# Fitting a minibinder to a cytochrome c domain, side chain by side chain

The starting design was an 82-residue minibinder, modelled with its second and third helices lying against a cytochrome c domain-containing protein from Pseudomonadota.

Target sequence: MGVSAVHAQNTARPGGEKTASCEQCHGPRGATPVQGLIPKLCGQNAEYLEAQLLEFQDGRRPQPIMHATTNLLSKDIIKQLAVYFANAPCSQK

Starting binder: MRAEVERLRRIIEYLARSAEPDDRYPIAAMRALALVLEMAVDDMEEKGSASREERRKFAENVRLLRRIIREFARRKGLSVPA

In silico complex, binder last:
């Protein structure tokens, strides 16, 4: 197998475009939301993010924009997005 | 599906040219929803199929995006495409 860093990078990243929709409102890496009521995603707990995304998706947490954003994503992609943002730094370097 | 998403994206970028700083969120929301639709079309085309559930969810998302577009255009005094 290839080097572990490359292999981990391939398995830890959702497709680049899948994070792009989130980042429209939450900012790059979820760190700079476009308005104050939109939360930062960077550095949050991965299990919490996943649970929240699933609740938006199935309507248990009502919010039309977040429902539409998660509506067509697989549960596996939702988990990958949660892990991505949980591990994203809130400061870019 | 793709042609509809492409048209909606063109409309959004047209509206974005009239955006003021206070419009940052609605423009971001429209762009986010269009990107989600584009990714869904890309996935369905790669698979060569779309399930009934996927089609329903796609249509639901399109209806919301069109509503947001119309509400924004109305507020800015622009024509609202059908």
């Amino acid at each position: 197998m290839g080097v572990s860093a490359v292999h981990a990078q391939n398995t830890a990243r959702p497709g680049g475009e899948k994070t792009a929709s989130c980042e429209q409102c939450h900012g790059p890496r979820g760190a700079t939301p476009v308005q104050g009521l939109i939360p930062k995603l960077c550095g949050q707990n991965a299990e919490y993010l996943e649970a929240q995304l699933l609740e938006f998706q199935d309507g248990r947490r009502p919010q039309p924009i977040m429902h539409a954003t998660t509506n067509l994503l697989s549960k596996d992609i939702i988990k990958q997005l949660a892990v991505y943002f949980a591990n994203a730094p809130c400061s870019q370097k | 599906m793709r042609a509809e998403v492409e048209r909606l994206r063109r409309i959004i970028e047209y509206l974005a040219r009239s955006a003021e700083p206070d419009d940052r969120y609605p423009i971001a929301a429209m762009r986010a929803l269009a990107l989600v639709l584009e990714m869904a079309v890309d996935d369905m085309e790669e698979k060569g199929s779309a399930s009934r559930e996927e089609r329903r969810k796609f249509a639901e998302n399109v209806r919301l995006l069109r509503r947001i577009i119309r509400e924004f255009a109305r507020r800015k005094g622009l024509s609202v495409p059908a």

Helix 2 supplied most of the interface. At one end, the binder's Tyr25 nestled among the target's Cys25, Val34, Gln35 and Ile38. In the middle, the binder's Ala28, Ala32 and Leu35 followed the target helix carrying Ser21 and Gln24, while Leu33 and Val36 faced the target's Ala68 and Thr69. At the other end, the binder's Asp43 formed a salt bridge with the target's Lys18. From helix 3, Lys57, Glu60 and Asn61 offered hydrogen bonds to the target stretch between His67 and Asn71.

Every structure and outcome here comes from computation, with no affinity measured. All mutations were in the binder, and each mutant was compared with the parent sequence, meaning the best design up to that point.

## The helix 3 edge and the Tyr25 patch

The predicted binding call for Glu60Ala was no change. Glutamate had hydrogen-bonded to the target's His67 and Asn71, whereas alanine made no lasting contact. Those bonds apparently added little, perhaps because water can satisfy polar groups at an interface edge about as well. The parent sequence was kept.

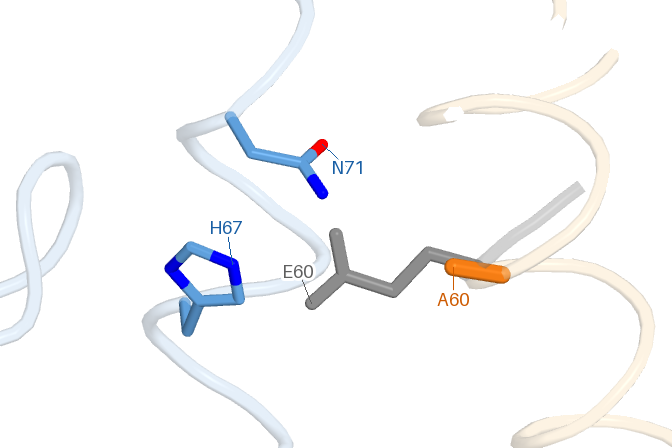
Glu60Ala beside the target's His67 and Asn71, with the old side chain in gray, the new one in orange and target residues in blue. Each close-up shows one of several predicted models, with close polar atoms joined by dashes; the text counts only contacts that most of the models share.

When Arg24Leu + Leu33Phe + Ile68Val was introduced, predicted binding declined sharply. In the parent sequence, Arg24 had rested on the target's Val34, Leu33 had met the target's Ala68, and Ile68 had just grazed the target's Ile65. The mutant could not be placed reliably, so its contacts were unknown. A rigid phenylalanine ring may have crowded the interface, but any of the three mutations could have been responsible.

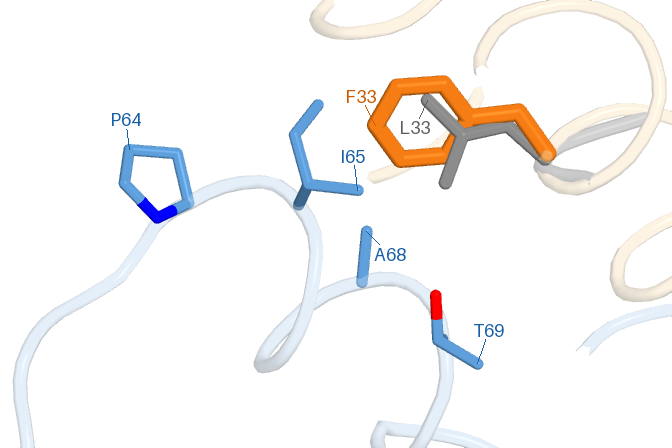
Leu33Phe, with the mutant laid onto the earlier design's pose, near the target's Pro64, Ile65, Ala68 and Thr69.

With Tyr25Val, interaction with the target was predicted to be disfavoured. The tyrosine had spanned the target's Cys25, Val34, Gln35 and Ile38, and valine reached only Gln35. Valine is hydrophobic too, so the likely shortfall was the reach and broad surface of an aromatic ring.

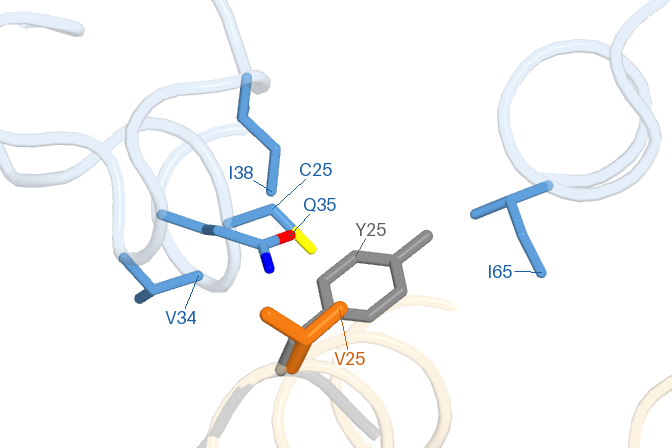
Tyr25Val among the target's Cys25, Val34, Gln35, Ile38 and Ile65.

## Around the target's Ala68 and Leu72

The computed effect of Leu33Ile + Asp42Glu + Ile68Leu on binding was an improvement. Each new side chain behaved much like its predecessor: Ile33 sat against the target's Ala68, Glu42 remained near the target's like-charged Glu17, and Leu68 only brushed the target's Ile65. Nearby, contact with the target's Leu72 passed from the binder's Ala40 to Val36. A subtle repacking may have helped, though no single mutation could be credited. This mutant became the parent sequence.

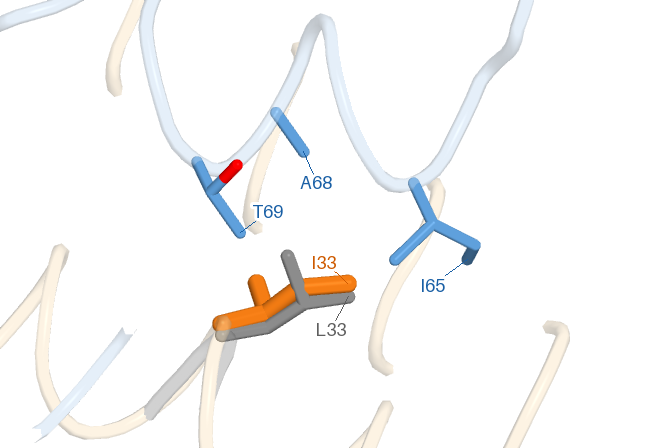
Leu33Ile beside the target's Ile65, Ala68 and Thr69.

Ile33Thr + Asp43Ser + Glu60Asp was weighed against that new parent sequence, and its predicted binding was worse. The smaller, more polar Thr33 scarcely reached the target's Ala68. Ser43 gave up the salt bridge to the target's Lys18, and Asp60 lost the hydrogen bond to the target's His67. Since Glu60 had already seemed dispensable, the lost packing and charge pair were the likelier causes.

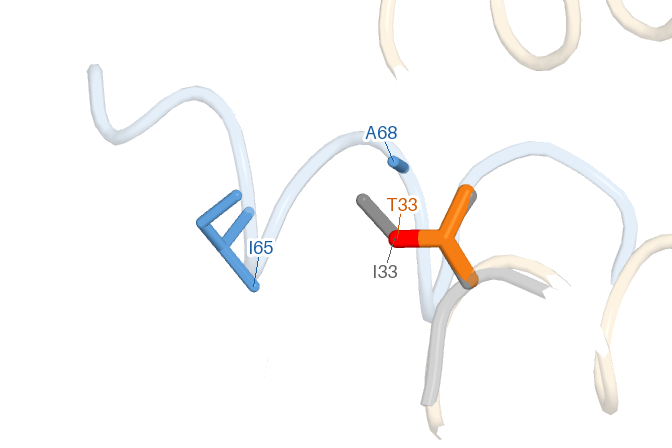
Ile33Thr next to the target's Ile65 and Ala68.

For Lys57Ser + Phe58Leu + Glu60Thr, the predicted call was no change, and the parent sequence stayed. Ser57 still touched the target's Asn71 and Leu72 but lacked lysine's hydrogen bond to the Asn71 backbone, and Thr60 let go of the target's His67. Meanwhile, Leu58 settled against the target's Leu72, which phenylalanine had only skimmed, and the binder's Ala40 regained contact there. The added nonpolar packing may have offset the missing bonds, or those bonds may have been worth little.

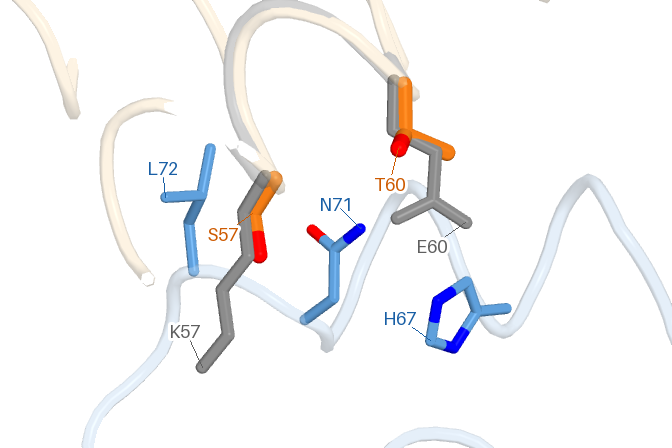
Lys57Ser and Glu60Thr facing the target's His67, Asn71 and Leu72.

## The binder's tail and the interface rim

Once Pro81Asn was introduced, modelled binding improved. Position 81 lay in the binder's terminal loop, where neither residue kept any hold on the target. The binder's Leu68 did come to rest against the target's Ile65, but it had done so in a weaker mutant too, so the contacts did not explain the gain. Pro81Asn was carried forward into the parent sequence.

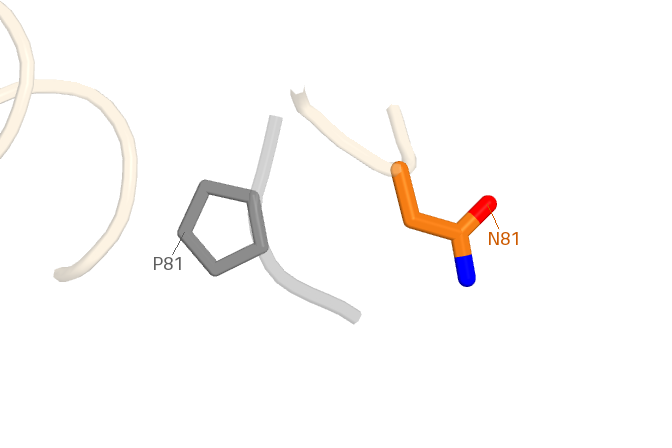
Pro81Asn, with the old binder laid onto the new pose and no target residue close enough to draw.

Under Leu37Tyr, the interaction was expected to be strongly disfavoured. Leucine, on helix 2, had made only glancing contact with the target's Leu72, and tyrosine made none that persisted. So small a loss hardly accounted for the result. One possibility is that the larger ring disturbed the packing of the binder's own helices.

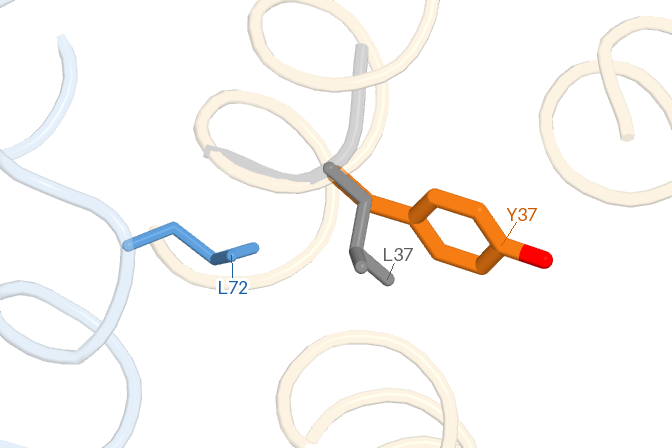
Leu37Tyr near the target's Leu72.

The predicted effect of Glu60Gly was neutral, leaving the parent sequence in place. The hydrogen bond to the target's His67 disappeared along with the side chain. Glycine also tends to destabilize helices, yet even that carried no evident cost, reinforcing the impression that position 60 contributed little.

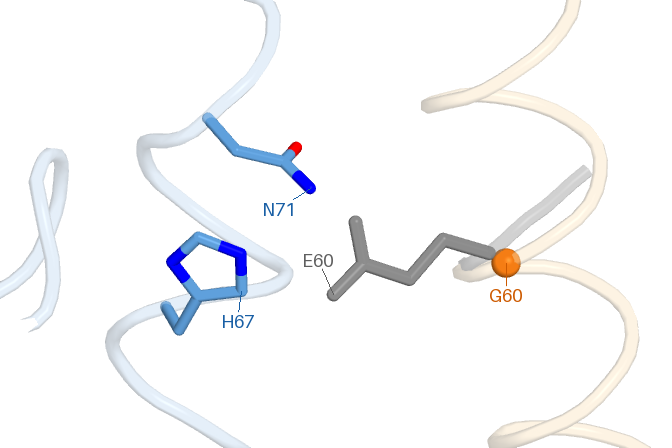
Glu60Gly opposite the target's His67 and Asn71.

## Along the target helix from Glu17 to Cys25

Val36Ile + Met39Ala + Glu54Val was compared with the parent sequence, and its computed binding was better. Val36 had touched the target's Thr69 and Leu72. Isoleucine, one carbon larger, kept these and also reached Lys18 and Ser21, bridging two target segments. Ala39 retained methionine's contact with the target's Lys18 and gained a backbone hydrogen bond to Glu17, while the binder's Ala32 gained one to the target's Ser21. Val54, like the glutamate before it, was only marginally in contact with the target's Leu72.

Filling out position 36 while trimming position 39 plausibly let helix 2 sit closer, although the mutations were not tested separately. All three entered the parent sequence, even though the binder's Glu38 now lay near the target's like-charged Glu17.

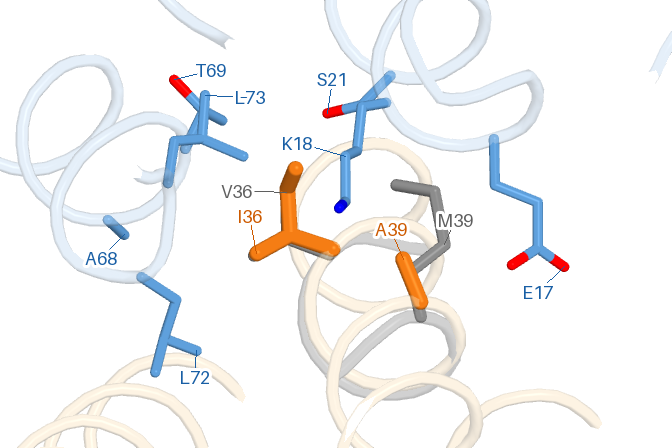
Val36Ile and Met39Ala with the target's Glu17, Lys18, Ser21, Ala68, Thr69, Leu72 and Leu73.

The predicted call for Ala28Asn + Leu35Ser + Lys57Gln was a loss. Asn28 hydrogen-bonded to the backbone of the target's Gln24 but dropped alanine's contact with Cys25. Gln57 preserved lysine's interactions with the target's Asn71 and Leu72. The biggest difference was at position 35, where leucine had covered the target's Ala20, Ser21 and Gln24 and serine touched only Ser21. Losing that nonpolar cover was the most plausible cause.

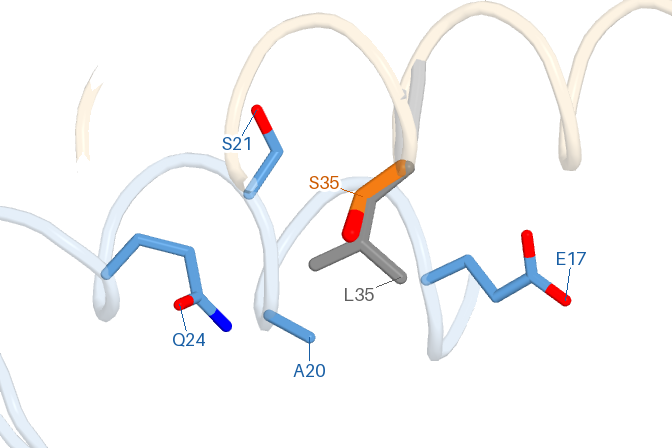
Leu35Ser against the target's Glu17, Ala20, Ser21 and Gln24.

When Tyr25Asn + Ala28Tyr + Ile36His went into the parent sequence, predicted binding fell steeply. Asn25 held only the target's Gln35, now with a hydrogen bond, and Tyr28 left the target's Gln24 and Cys25 for Val34. His36 made new hydrogen bonds along the target's Ala68 to Leu72 stretch but abandoned Lys18 and Ser21. The binder's Ala32 and Ala39 also lost their packing against Ser21 and Lys18, respectively. Helix 2 seemed to have shifted off the target helix, and the new polar contacts did not make up for it.

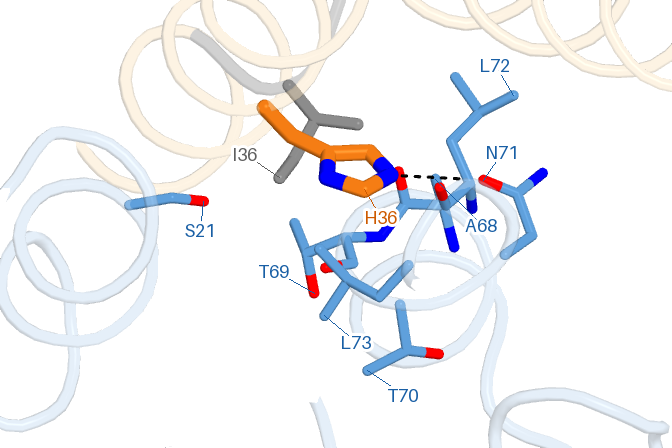
Ile36His with the target's Ser21 and the stretch from Ala68 to Leu73.

## The target's Gln24 and Asn71 flanks

With Tyr25Phe + Ala28Tyr + Asn61Met, interaction was predicted to be heavily disfavoured. Phe25 kept most of tyrosine's contacts, missing only the target's Val34, where Tyr28 again landed after leaving Gln24 and Cys25. Met61 still lay against the target's Ala68 but could not reproduce asparagine's hydrogen bonds to the Ala68 backbone and Asn71. Ala28Tyr had now appeared in two much weaker mutants, making it a suspect, though the lost Asn61 bonds could also have mattered.

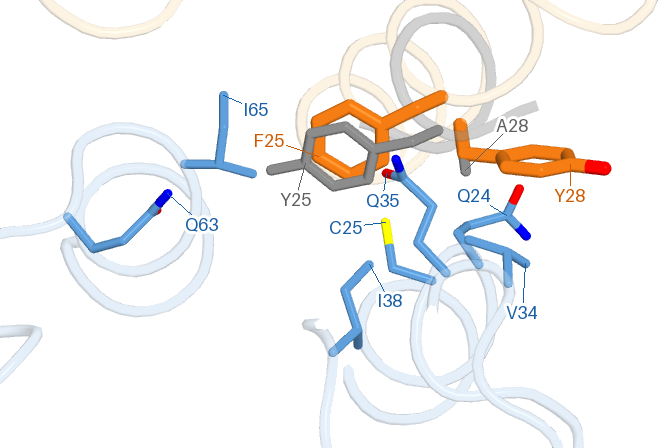
Tyr25Phe and Ala28Tyr among the target's Gln24, Cys25, Val34, Gln35, Ile38, Gln63 and Ile65.

The modelled effect of Ala28Arg was neutral, and it was not adopted. Arginine lost contact with the target's Cys25 but stayed against Gln24 and hydrogen-bonded to its backbone. Size alone therefore did not exclude a residue from position 28. A flexible chain may be able to bend away where a rigid ring cannot.

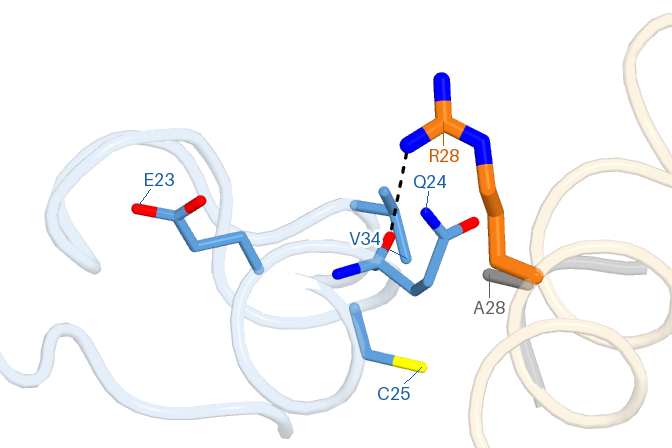
Ala28Arg beside the target's Glu23, Gln24, Cys25 and Val34.

Glu38Asp + Ala40Leu + Lys57His was set against the parent sequence, and its predicted binding came out worse. Asp38 kept a negative charge beside the target's Glu17, and Leu40 made firmer contact with the target's Leu72 than alanine had. His57 remained against the target's Asn71 and Leu72 without the backbone hydrogen bond, a loss tolerated earlier in the Ser57 mutant. The binder's Arg9 even gained a salt bridge to the target's Glu17, so the contacts offered no clear explanation.

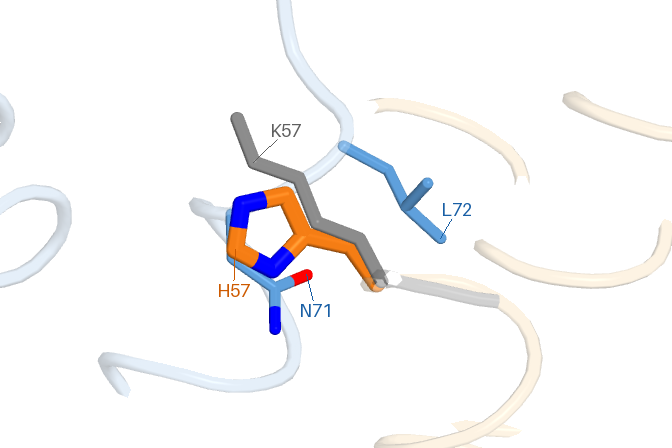
Lys57His next to the target's Asn71 and Leu72.

The predicted call for Tyr25Phe + Ala39Ser + Glu60Tyr was no change, so the parent sequence was retained. Phe25 kept all of tyrosine's target partners and added Ile65. Ser39 preserved the backbone bond to the target's Glu17 and added a hydrogen bond to Lys18, although the binder's Ile36 lost touch with that lysine. Tyr60 leaned on the target's His67, which glutamate by then hardly reached. This suggested that the hydroxyl at position 25 was expendable, and that the earlier Phe25 mutant had suffered from its other mutations.

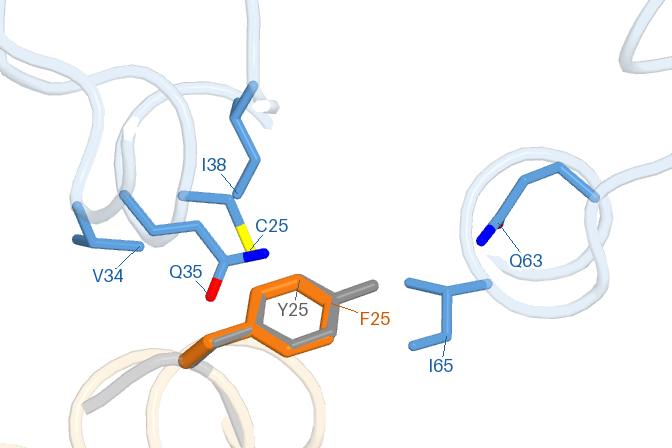
Tyr25Phe among the target's Cys25, Val34, Gln35, Ile38, Gln63 and Ile65.

## What the target asks of a binder

The best design overall carried Leu33Ile + Val36Ile + Met39Ala + Asp42Glu + Glu54Val + Ile68Leu + Pro81Asn. Its interface was modelled with confidence, and its predicted binding was far better than that of the starting design.

Final binder: MRAEVERLRRIIEYLARSAEPDDRYPIAAMRAIALILEAAVEDMEEKGSASREVRRKFAENVRLLRRLIREFARRKGLSVNA

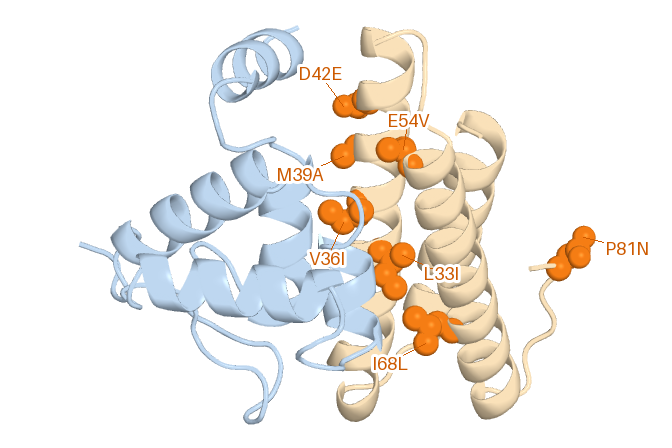
The whole final complex, with the target in pale blue, the binder in pale orange and the side chains that differ from the start as orange spheres.

The predictions favoured a close-fitting, largely nonpolar face on helix 2. Binder position 25 called for an aromatic ring across the target's Cys25, Val34, Gln35 and Ile38. Evidence from combined mutations pointed to isoleucine at 33 against the target's Ala68, leucine at 35 over Ala20, Ser21 and Gln24, and isoleucine at 36 linking Lys18 and Ser21 with Thr69 and Leu72. Small residues at binder positions 32 and 39 accompanied backbone hydrogen bonds to the target's Ser21 and Glu17.

Among the binder's polar residues, the predictions supported keeping Asp43 paired with the target's Lys18 and Asn61 bonded to its Ala68 and Asn71, though neither was changed alone. Position 60 accepted very different side chains, and Asn81 was favoured for reasons the interface did not reveal.

The clearest mutations to avoid were valine in place of the ring at 25 and tyrosine in place of leucine at 37. Less certainly, the predictions argued against tyrosine at 28 and against trading the nonpolar side chains at 33, 35 or 36 for polar ones, even when new hydrogen bonds came with the trade.